Substitutions at a nanobody's interface with HypC

The target is the bacterial hydrogenase maturation factor HypC: MCLGIPGRIVKIDDFENEVATVDVCGIRRQINITCIVDPDHPVAACVGDWVLVHVGFAMSRIDEAQAQKTLKILTELGEAQAEMKTIFESTGQALA

The starting binder is a nanobody: QVQLVESGGGLVQPGGSLRLSCVASGFTSPNIIILAYGWFRQAPGKEREGLSRILLFFGERTSYSDSVKGRFTISRDNAKNTVYLQMNSLKPEDTAVYYCARRETLRGGVSSTLYWGQGTQVTVSS

Predicted structure:
């Protein structure tokens, strides 16, 4: 089970302090990427990475196929919740 | 502020071993999260090179550069506020000043700050 939301790093905002801009479903925000920077994967190499985002941090790198699969699942869950809410409201849950 | 002091450097023959220590001291606010410790080195005329890291956030994980993988081992003794670099099978190209670093963030913050030690010289020569 994924604890984060997939996003893609689009640019580095601060190389020294390891802050990057991530795109999560078209919404951009700043996150810390310290957890994915390694001696063989420096800050500059992180542009274009897919990551799991949690509480303002990039928790881990993931591949694009895994990211797209996870995003599809999250989108389907949101659509399912919206559909159930619409059905509930249109039937006039008078028995509640 | 944290202060990092490296020790254990010196002169060693090729094929030899050294163990570097990095002792962290000073006040650490309860609002600080320690994210990682790392070892770096810089040889004369070269850029500083990251060698190894121990990540302490979202679980403990170690990583190594290809140049030292299999020969160097990072470890930590939390009770002593000390991080170690065990260096085996040393080569002349390992000659450099070795630096310890600690990366911190404030709780709820995005940015992180890297603090450096003063370095310890390692010389690998016959």
């Amino acid at each position: 089970m994924c604890l984060g939301i997939p996003g893609r790093i689009v640019k580095i905002d601060d190389f020294e302090n390891e802050v990057a801009t991530v795109d999560v479903c078209g919404i951009r925000r700043q996150i810390n990427i310290t957890c994915i920077v390694d001696p063989d994967h420096p800050v500059a190499a992180c542009v274009g990475d897919w990551v799991l985002v949690h509480v303002g941090f990039a928790m881990s790198r993931i591949d694009e196929a895994q990211a797209q699969k996870t995003l599809k699942i999250l989108t389907e869950l949101g659509e399912a919740q919206a559909e159930m809410k619409t059905i509930f409201e249109s039937t006039g849950q008078a028995l509640a | 502020q944290v202060q990092l002091v490296e020790s254990g450097g010196g002169l060693v023959q090729p094929g030899g071993s050294l163990r570097l220590s990095c002792v962290a001291s000073g006040f650490t606010s309860p609002n600080i999260i320690i994210l990682a410790y790392g070892w770096f080195r810089q040889a004369p005329g070269k850029e500083r090179e990251g060698l190894s890291r121990i990540l302490l956030f979202f679980g403990e994980r170690t990583s190594y550069s290809d140049s030292v993988k299999g020969r160097f081992t990072i470890s930590r003794d939390n009770a002593k506020n000390t991080v170690y670099l065990q260096m085996n099978s040393l080569k002349p190209e390992d000659t450099a000043v070795y630096y310890c670093a600690r990366r911190e963030t404030l709780r709820g913050g995005v940015s992180s700050t890297l603090y450096w030690g003063q370095g310890t010289q390692v010389t690998v020569s016959s």

The site centres on a short helix containing HypC Thr34 and Cys35, beside the nonpolar side chains of HypC Phe57 and Met59. Around them lie the target's acidic Glu16, Glu18, Asp38 and Asp40 and its polar Asn17 and Asn32. Residues are numbered sequentially along each chain, not by an antibody scheme.

All structures and binding outcomes here are computed rather than measured. Each variant is built on and compared with the working design, the best so far, which is initially the starting nanobody. Substitutions are always in the binder.

With p.Phe58Leu/p.Ser111Gln, predicted binding weakens. In CDR2, Phe58 rests against HypC Cys35, His54, Phe57 and Met59, whereas leucine reaches only Met59. In CDR3, Gln111 gains a hydrogen bond to HypC Asn17, but neighbouring Ser112 loses bonds to HypC Asn17 and Thr34. Either substitution could be responsible.

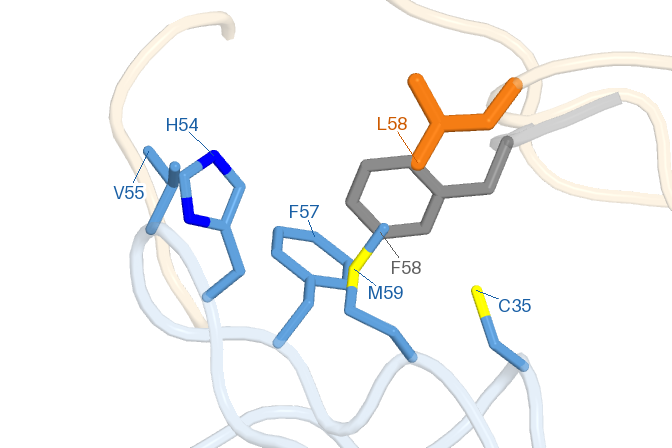
The p.Phe58Leu substitution near HypC Cys35, His54, Phe57 and Met59, with the old side chain gray, the new one orange and target residues blue. Throughout, dashed lines are the polar contacts of just the one model drawn; only those that persist from model to model count as bonds in the text.

According to the structural model, p.Arg61Tyr decreases binding. This CDR2 arginine hydrogen-bonds to the backbone of HypC Cys35 and forms a salt bridge with HypC Asp38. Neutral tyrosine finds no lasting contact to replace them.

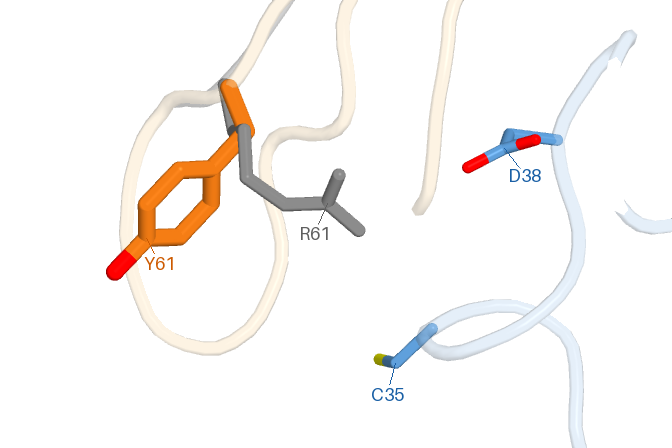
The p.Arg61Tyr substitution beside HypC Cys35 and Asp38.

The substitution p.Arg61Lys likely makes the nanobody a looser binder than the working design. Lysine keeps the charge yet holds neither HypC Cys35 nor Asp38, suggesting that arginine's reach and branched hydrogen-bonding tip matter here.

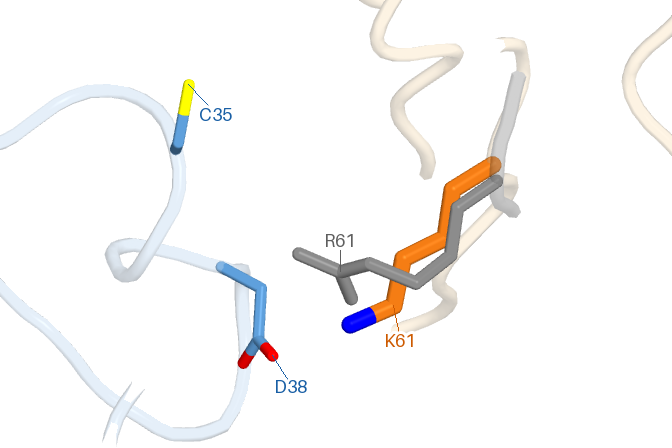
The p.Arg61Lys substitution beside HypC Cys35 and Asp38.

If p.Arg103His/p.Ser112Tyr is applied, binding is expected to fall sharply. In CDR3, Arg103 pairs with HypC Glu18 and bonds to the backbone of HypC Glu16, while Ser112 bonds to HypC Asn17, Asn32 and Thr34. Two rings may disrupt this polar network, but the model cannot place the variant reliably, so its contacts are unknown.

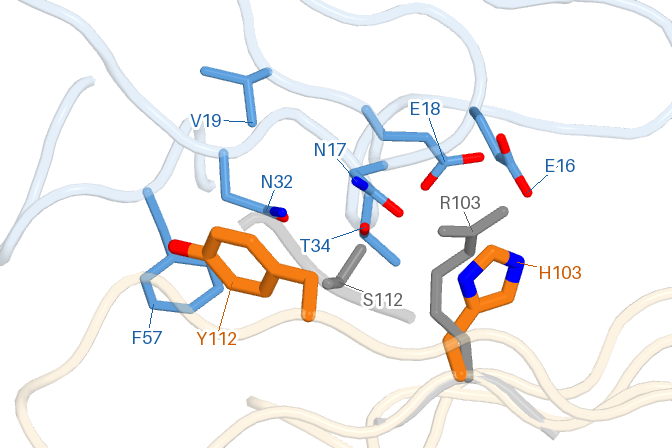
The p.Arg103His/p.Ser112Tyr variant overlaid on the working design's pose, near HypC Glu16, Asn17, Glu18 and Asn32.

With p.Leu55Val/p.Phe57Tyr, modelled binding holds roughly steady, and the working design stays. Both CDR2 positions still touch HypC Cys35, and tyrosine preserves the ring contact with HypC Phe57. Binder Arg53 gains a salt bridge to HypC Glu18 while binder Ser112 loses hydrogen bonds, changes that may offset each other.

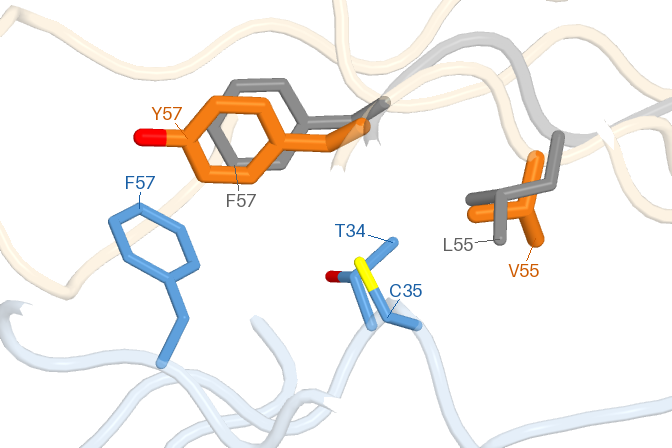
The p.Leu55Val/p.Phe57Tyr substitutions beside HypC Thr34, Cys35 and Phe57.

According to the model, p.Arg103Leu greatly decreases binding. No dependable bound arrangement emerges. A leucine side chain can supply neither the salt bridge to HypC Glu18 nor the hydrogen bond to HypC Glu16, which probably accounts for the decline.

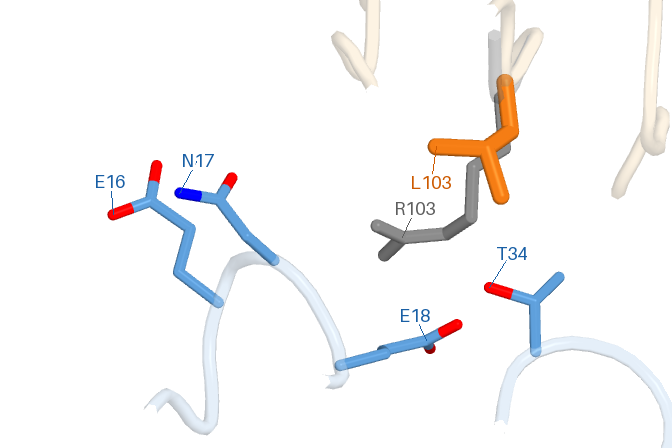
The p.Arg103Leu variant overlaid on the working design's pose, near HypC Glu16, Glu18 and Thr34.

The substitution p.Phe58Glu likely makes the nanobody a tighter binder, and it enters the working design. Of the ring's partners, glutamate keeps only HypC Met59, while binder Arg53 gains a hydrogen bond to the backbone of HypC Cys35. Leucine gives up the same packing in the first variant, so lost packing alone cannot explain both outcomes. The benefit may be indirect.

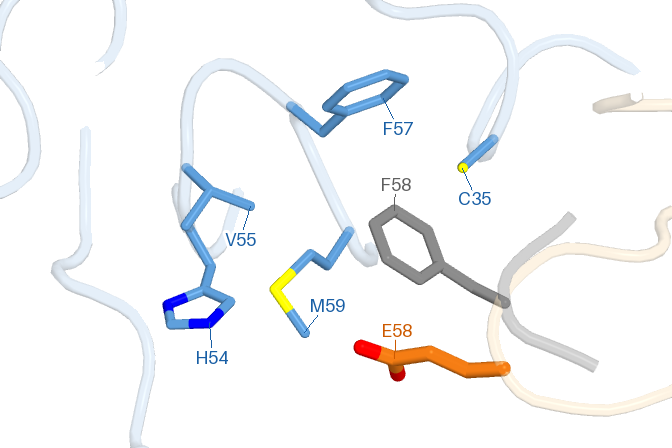
The p.Phe58Glu substitution near HypC Cys35, His54, Phe57 and Met59.

If p.Ala36Ser is applied, predicted binding goes up, and this substitution is also carried forward. Neither residue at this CDR1 position contacts the target consistently. Nearby, binder Ile33 and Ile34 take over from Leu35 on the surface formed by HypC Thr34 and Phe57, so serine may act by shifting the loop.

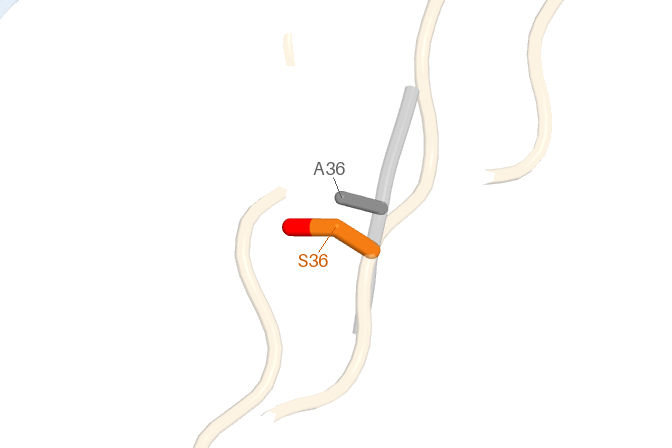
The p.Ala36Ser substitution, with no HypC residue near enough to draw.

With p.Thr105Val, computed binding is about unchanged, and the variant is set aside. This CDR3 threonine grazes HypC Asn32 and Thr34, while the similarly sized but nonpolar valine grazes HypC Phe57. CDR1 packing returns to Leu35, apparently without net benefit.

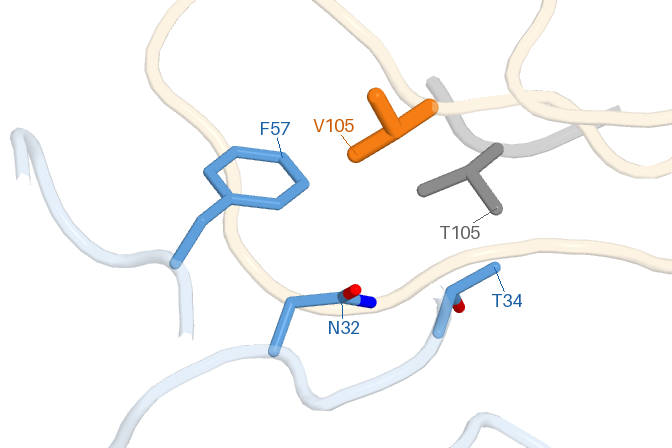
The p.Thr105Val substitution near HypC Asn32, Thr34 and Phe57.

The model indicates that p.Phe57Val/p.Arg61Tyr decreases binding. Valine keeps contact with HypC Cys35 but cannot reach HypC Phe57 or Met59, and tyrosine loses arginine's bond to the HypC Cys35 backbone. Binder Arg53 also loses its salt bridge to HypC Asp38. Both substitutions may contribute.

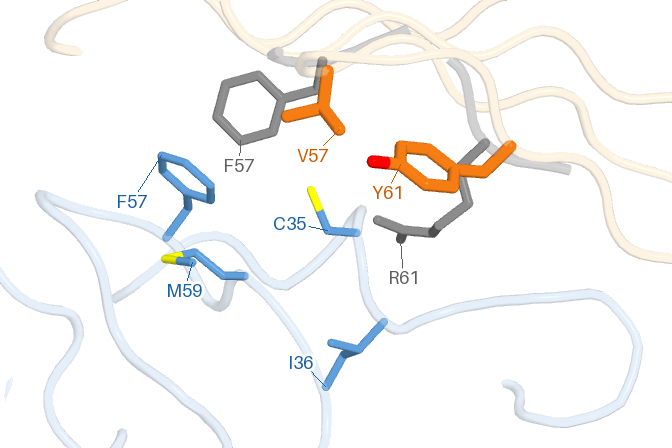
The p.Phe57Val/p.Arg61Tyr substitutions near HypC Cys35, Phe57 and Met59.

The substitution p.Arg53Phe is predicted to make a far looser binder. Arg53, in CDR2, hydrogen-bonds to the backbone of HypC Thr34, Cys35 and Val37 and pairs with HypC Asp38. A phenyl ring offers neither hydrogen-bond donors nor charge, a plausible reason why the model finds no convincing placement for the variant.

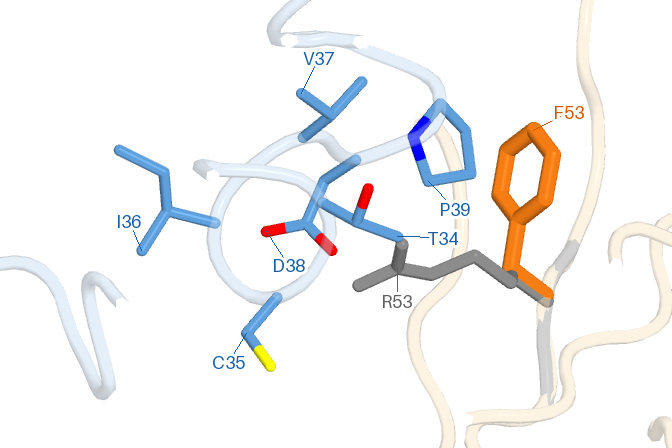
The p.Arg53Phe variant overlaid on the working design's pose, near HypC Thr34, Cys35, Val37 and Asp38.

If p.Glu58Gly/p.Thr105Val is applied, binding is expected to go up, and both join Ser36 in the working design. Binder position 58 only brushes HypC Met59 before and after, but Val105 now packs against HypC Phe57, and binder Leu35 returns to HypC Thr34 and Phe57. Since valine alone makes little difference, glycine may help by itself or may let valine settle against the ring.

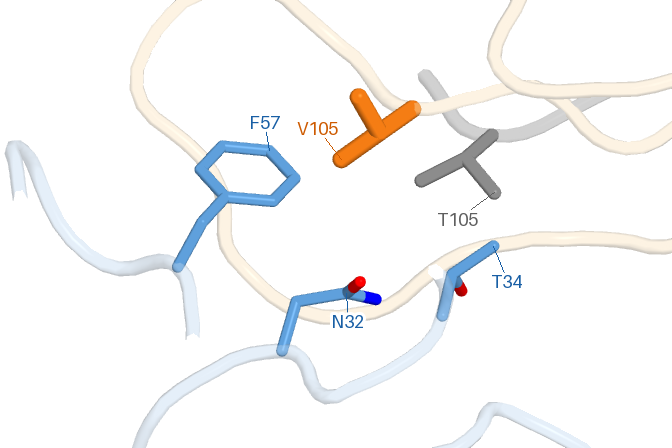
The p.Thr105Val substitution of this pair, near HypC Asn32, Thr34 and Phe57.

With p.Phe57Val, modelled binding weakens. The binder's ring spans HypC Cys35, Phe57 and Met59, whereas valine merely skims Cys35. Seen now in isolation, a small hydrophobic side chain seems insufficient to cover this patch.

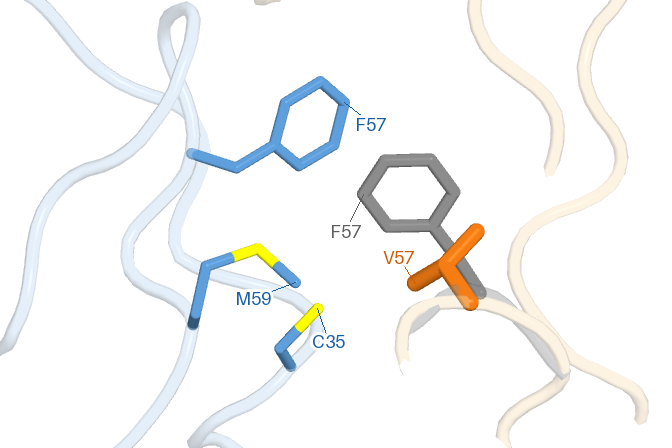
The p.Phe57Val substitution beside HypC Cys35, Phe57 and Met59.

According to the model, p.Arg103Tyr sharply decreases binding. Tyrosine still lies against HypC Glu18 but loses the salt bridge, the bond to HypC Glu16 and the contact with HypC Thr34. Bulk appears to be a poor replacement for charge here.

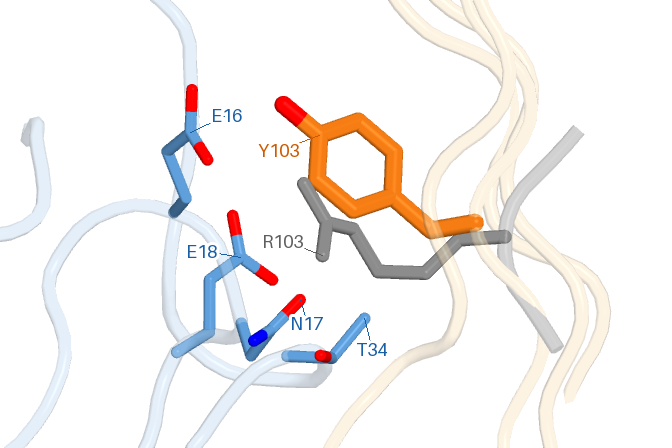
The p.Arg103Tyr substitution near HypC Glu16, Glu18 and Thr34.

The substitution p.Arg103Asn likely makes the nanobody a much looser binder. Asparagine retains only the packing against HypC Thr34. Although polar, it is uncharged and probably too short to engage HypC Glu16 and Glu18.

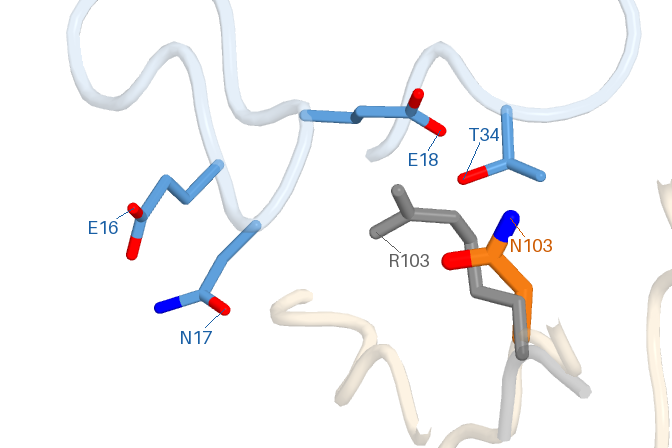
The p.Arg103Asn substitution near HypC Glu16, Glu18 and Thr34.

If p.Arg103His is applied, predicted binding goes down steeply. Histidine keeps the bond to the HypC Glu16 backbone and still touches HypC Glu18, but loses the salt bridge and the contact with HypC Thr34. Histidine is mostly neutral at physiological pH, so missing positive charge is an explanation that fits every replacement tried here.

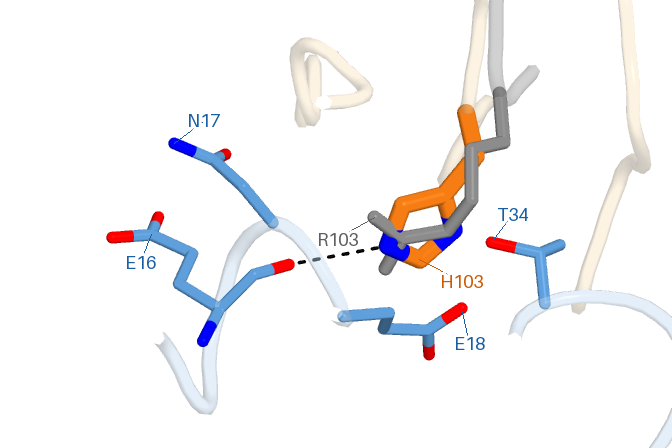
The p.Arg103His substitution near HypC Glu16, Glu18 and Thr34.

With p.Leu55Gln/p.Gly109Phe, computed binding weakens greatly. Gln55 still packs against HypC Cys35, Phe109 in CDR3 loses glycine's faint contact with HypC Phe57, and binder Arg53 loses its bond to HypC Cys35. These modest changes do not explain so large a drop. Burying a polar amide or restricting a flexible loop might contribute, but neither substitution is tested alone.

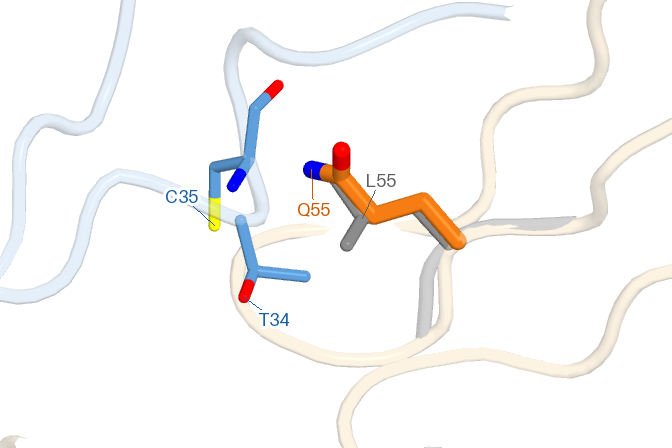
The p.Leu55Gln substitution beside HypC Thr34 and Cys35.

The best design overall carries p.Ala36Ser/p.Phe58Gly/p.Thr105Val relative to the start. It is predicted to bind far better, with a confidently modelled interface. Its sequence is: QVQLVESGGGLVQPGGSLRLSCVASGFTSPNIIILSYGWFRQAPGKEREGLSRILLFGGERTSYSDSVKGRFTISRDNAKNTVYLQMNSLKPEDTAVYYCARREVLRGGVSSTLYWGQGTQVTVSS

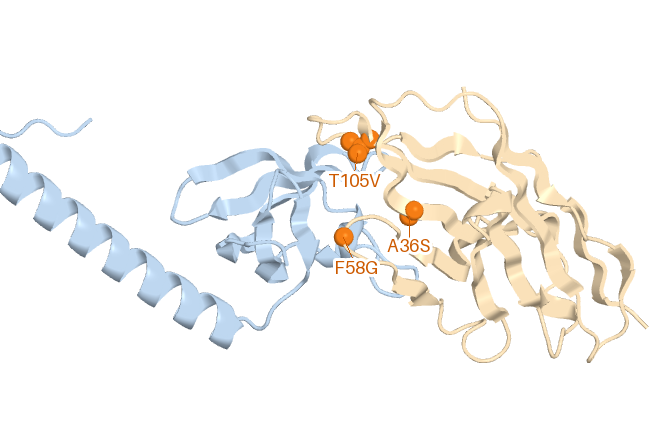
The final complex, with HypC pale blue, the nanobody pale orange and side chains that differ from the start as orange spheres.

The predictions favor, above all, arginines at binder positions 53 and 103, each combining a salt bridge, to HypC Asp38 and Glu18 respectively, with hydrogen bonding to the target backbone. They also favor an aromatic ring at binder position 57, supported by nonpolar Leu35, Leu55 and Val105 around HypC Thr34, Cys35 and Phe57. Binder residues 110 to 112 add hydrogen bonds to HypC Asn17 and Asn32. Binder Ser36 seems to help indirectly, and position 58 needs no large side chain.

The predictions argue against replacing either of those arginines, shrinking binder Phe57 or combining Gln55 with Phe109. They also favor keeping binder Arg61, although it is not among the final design's main contacts.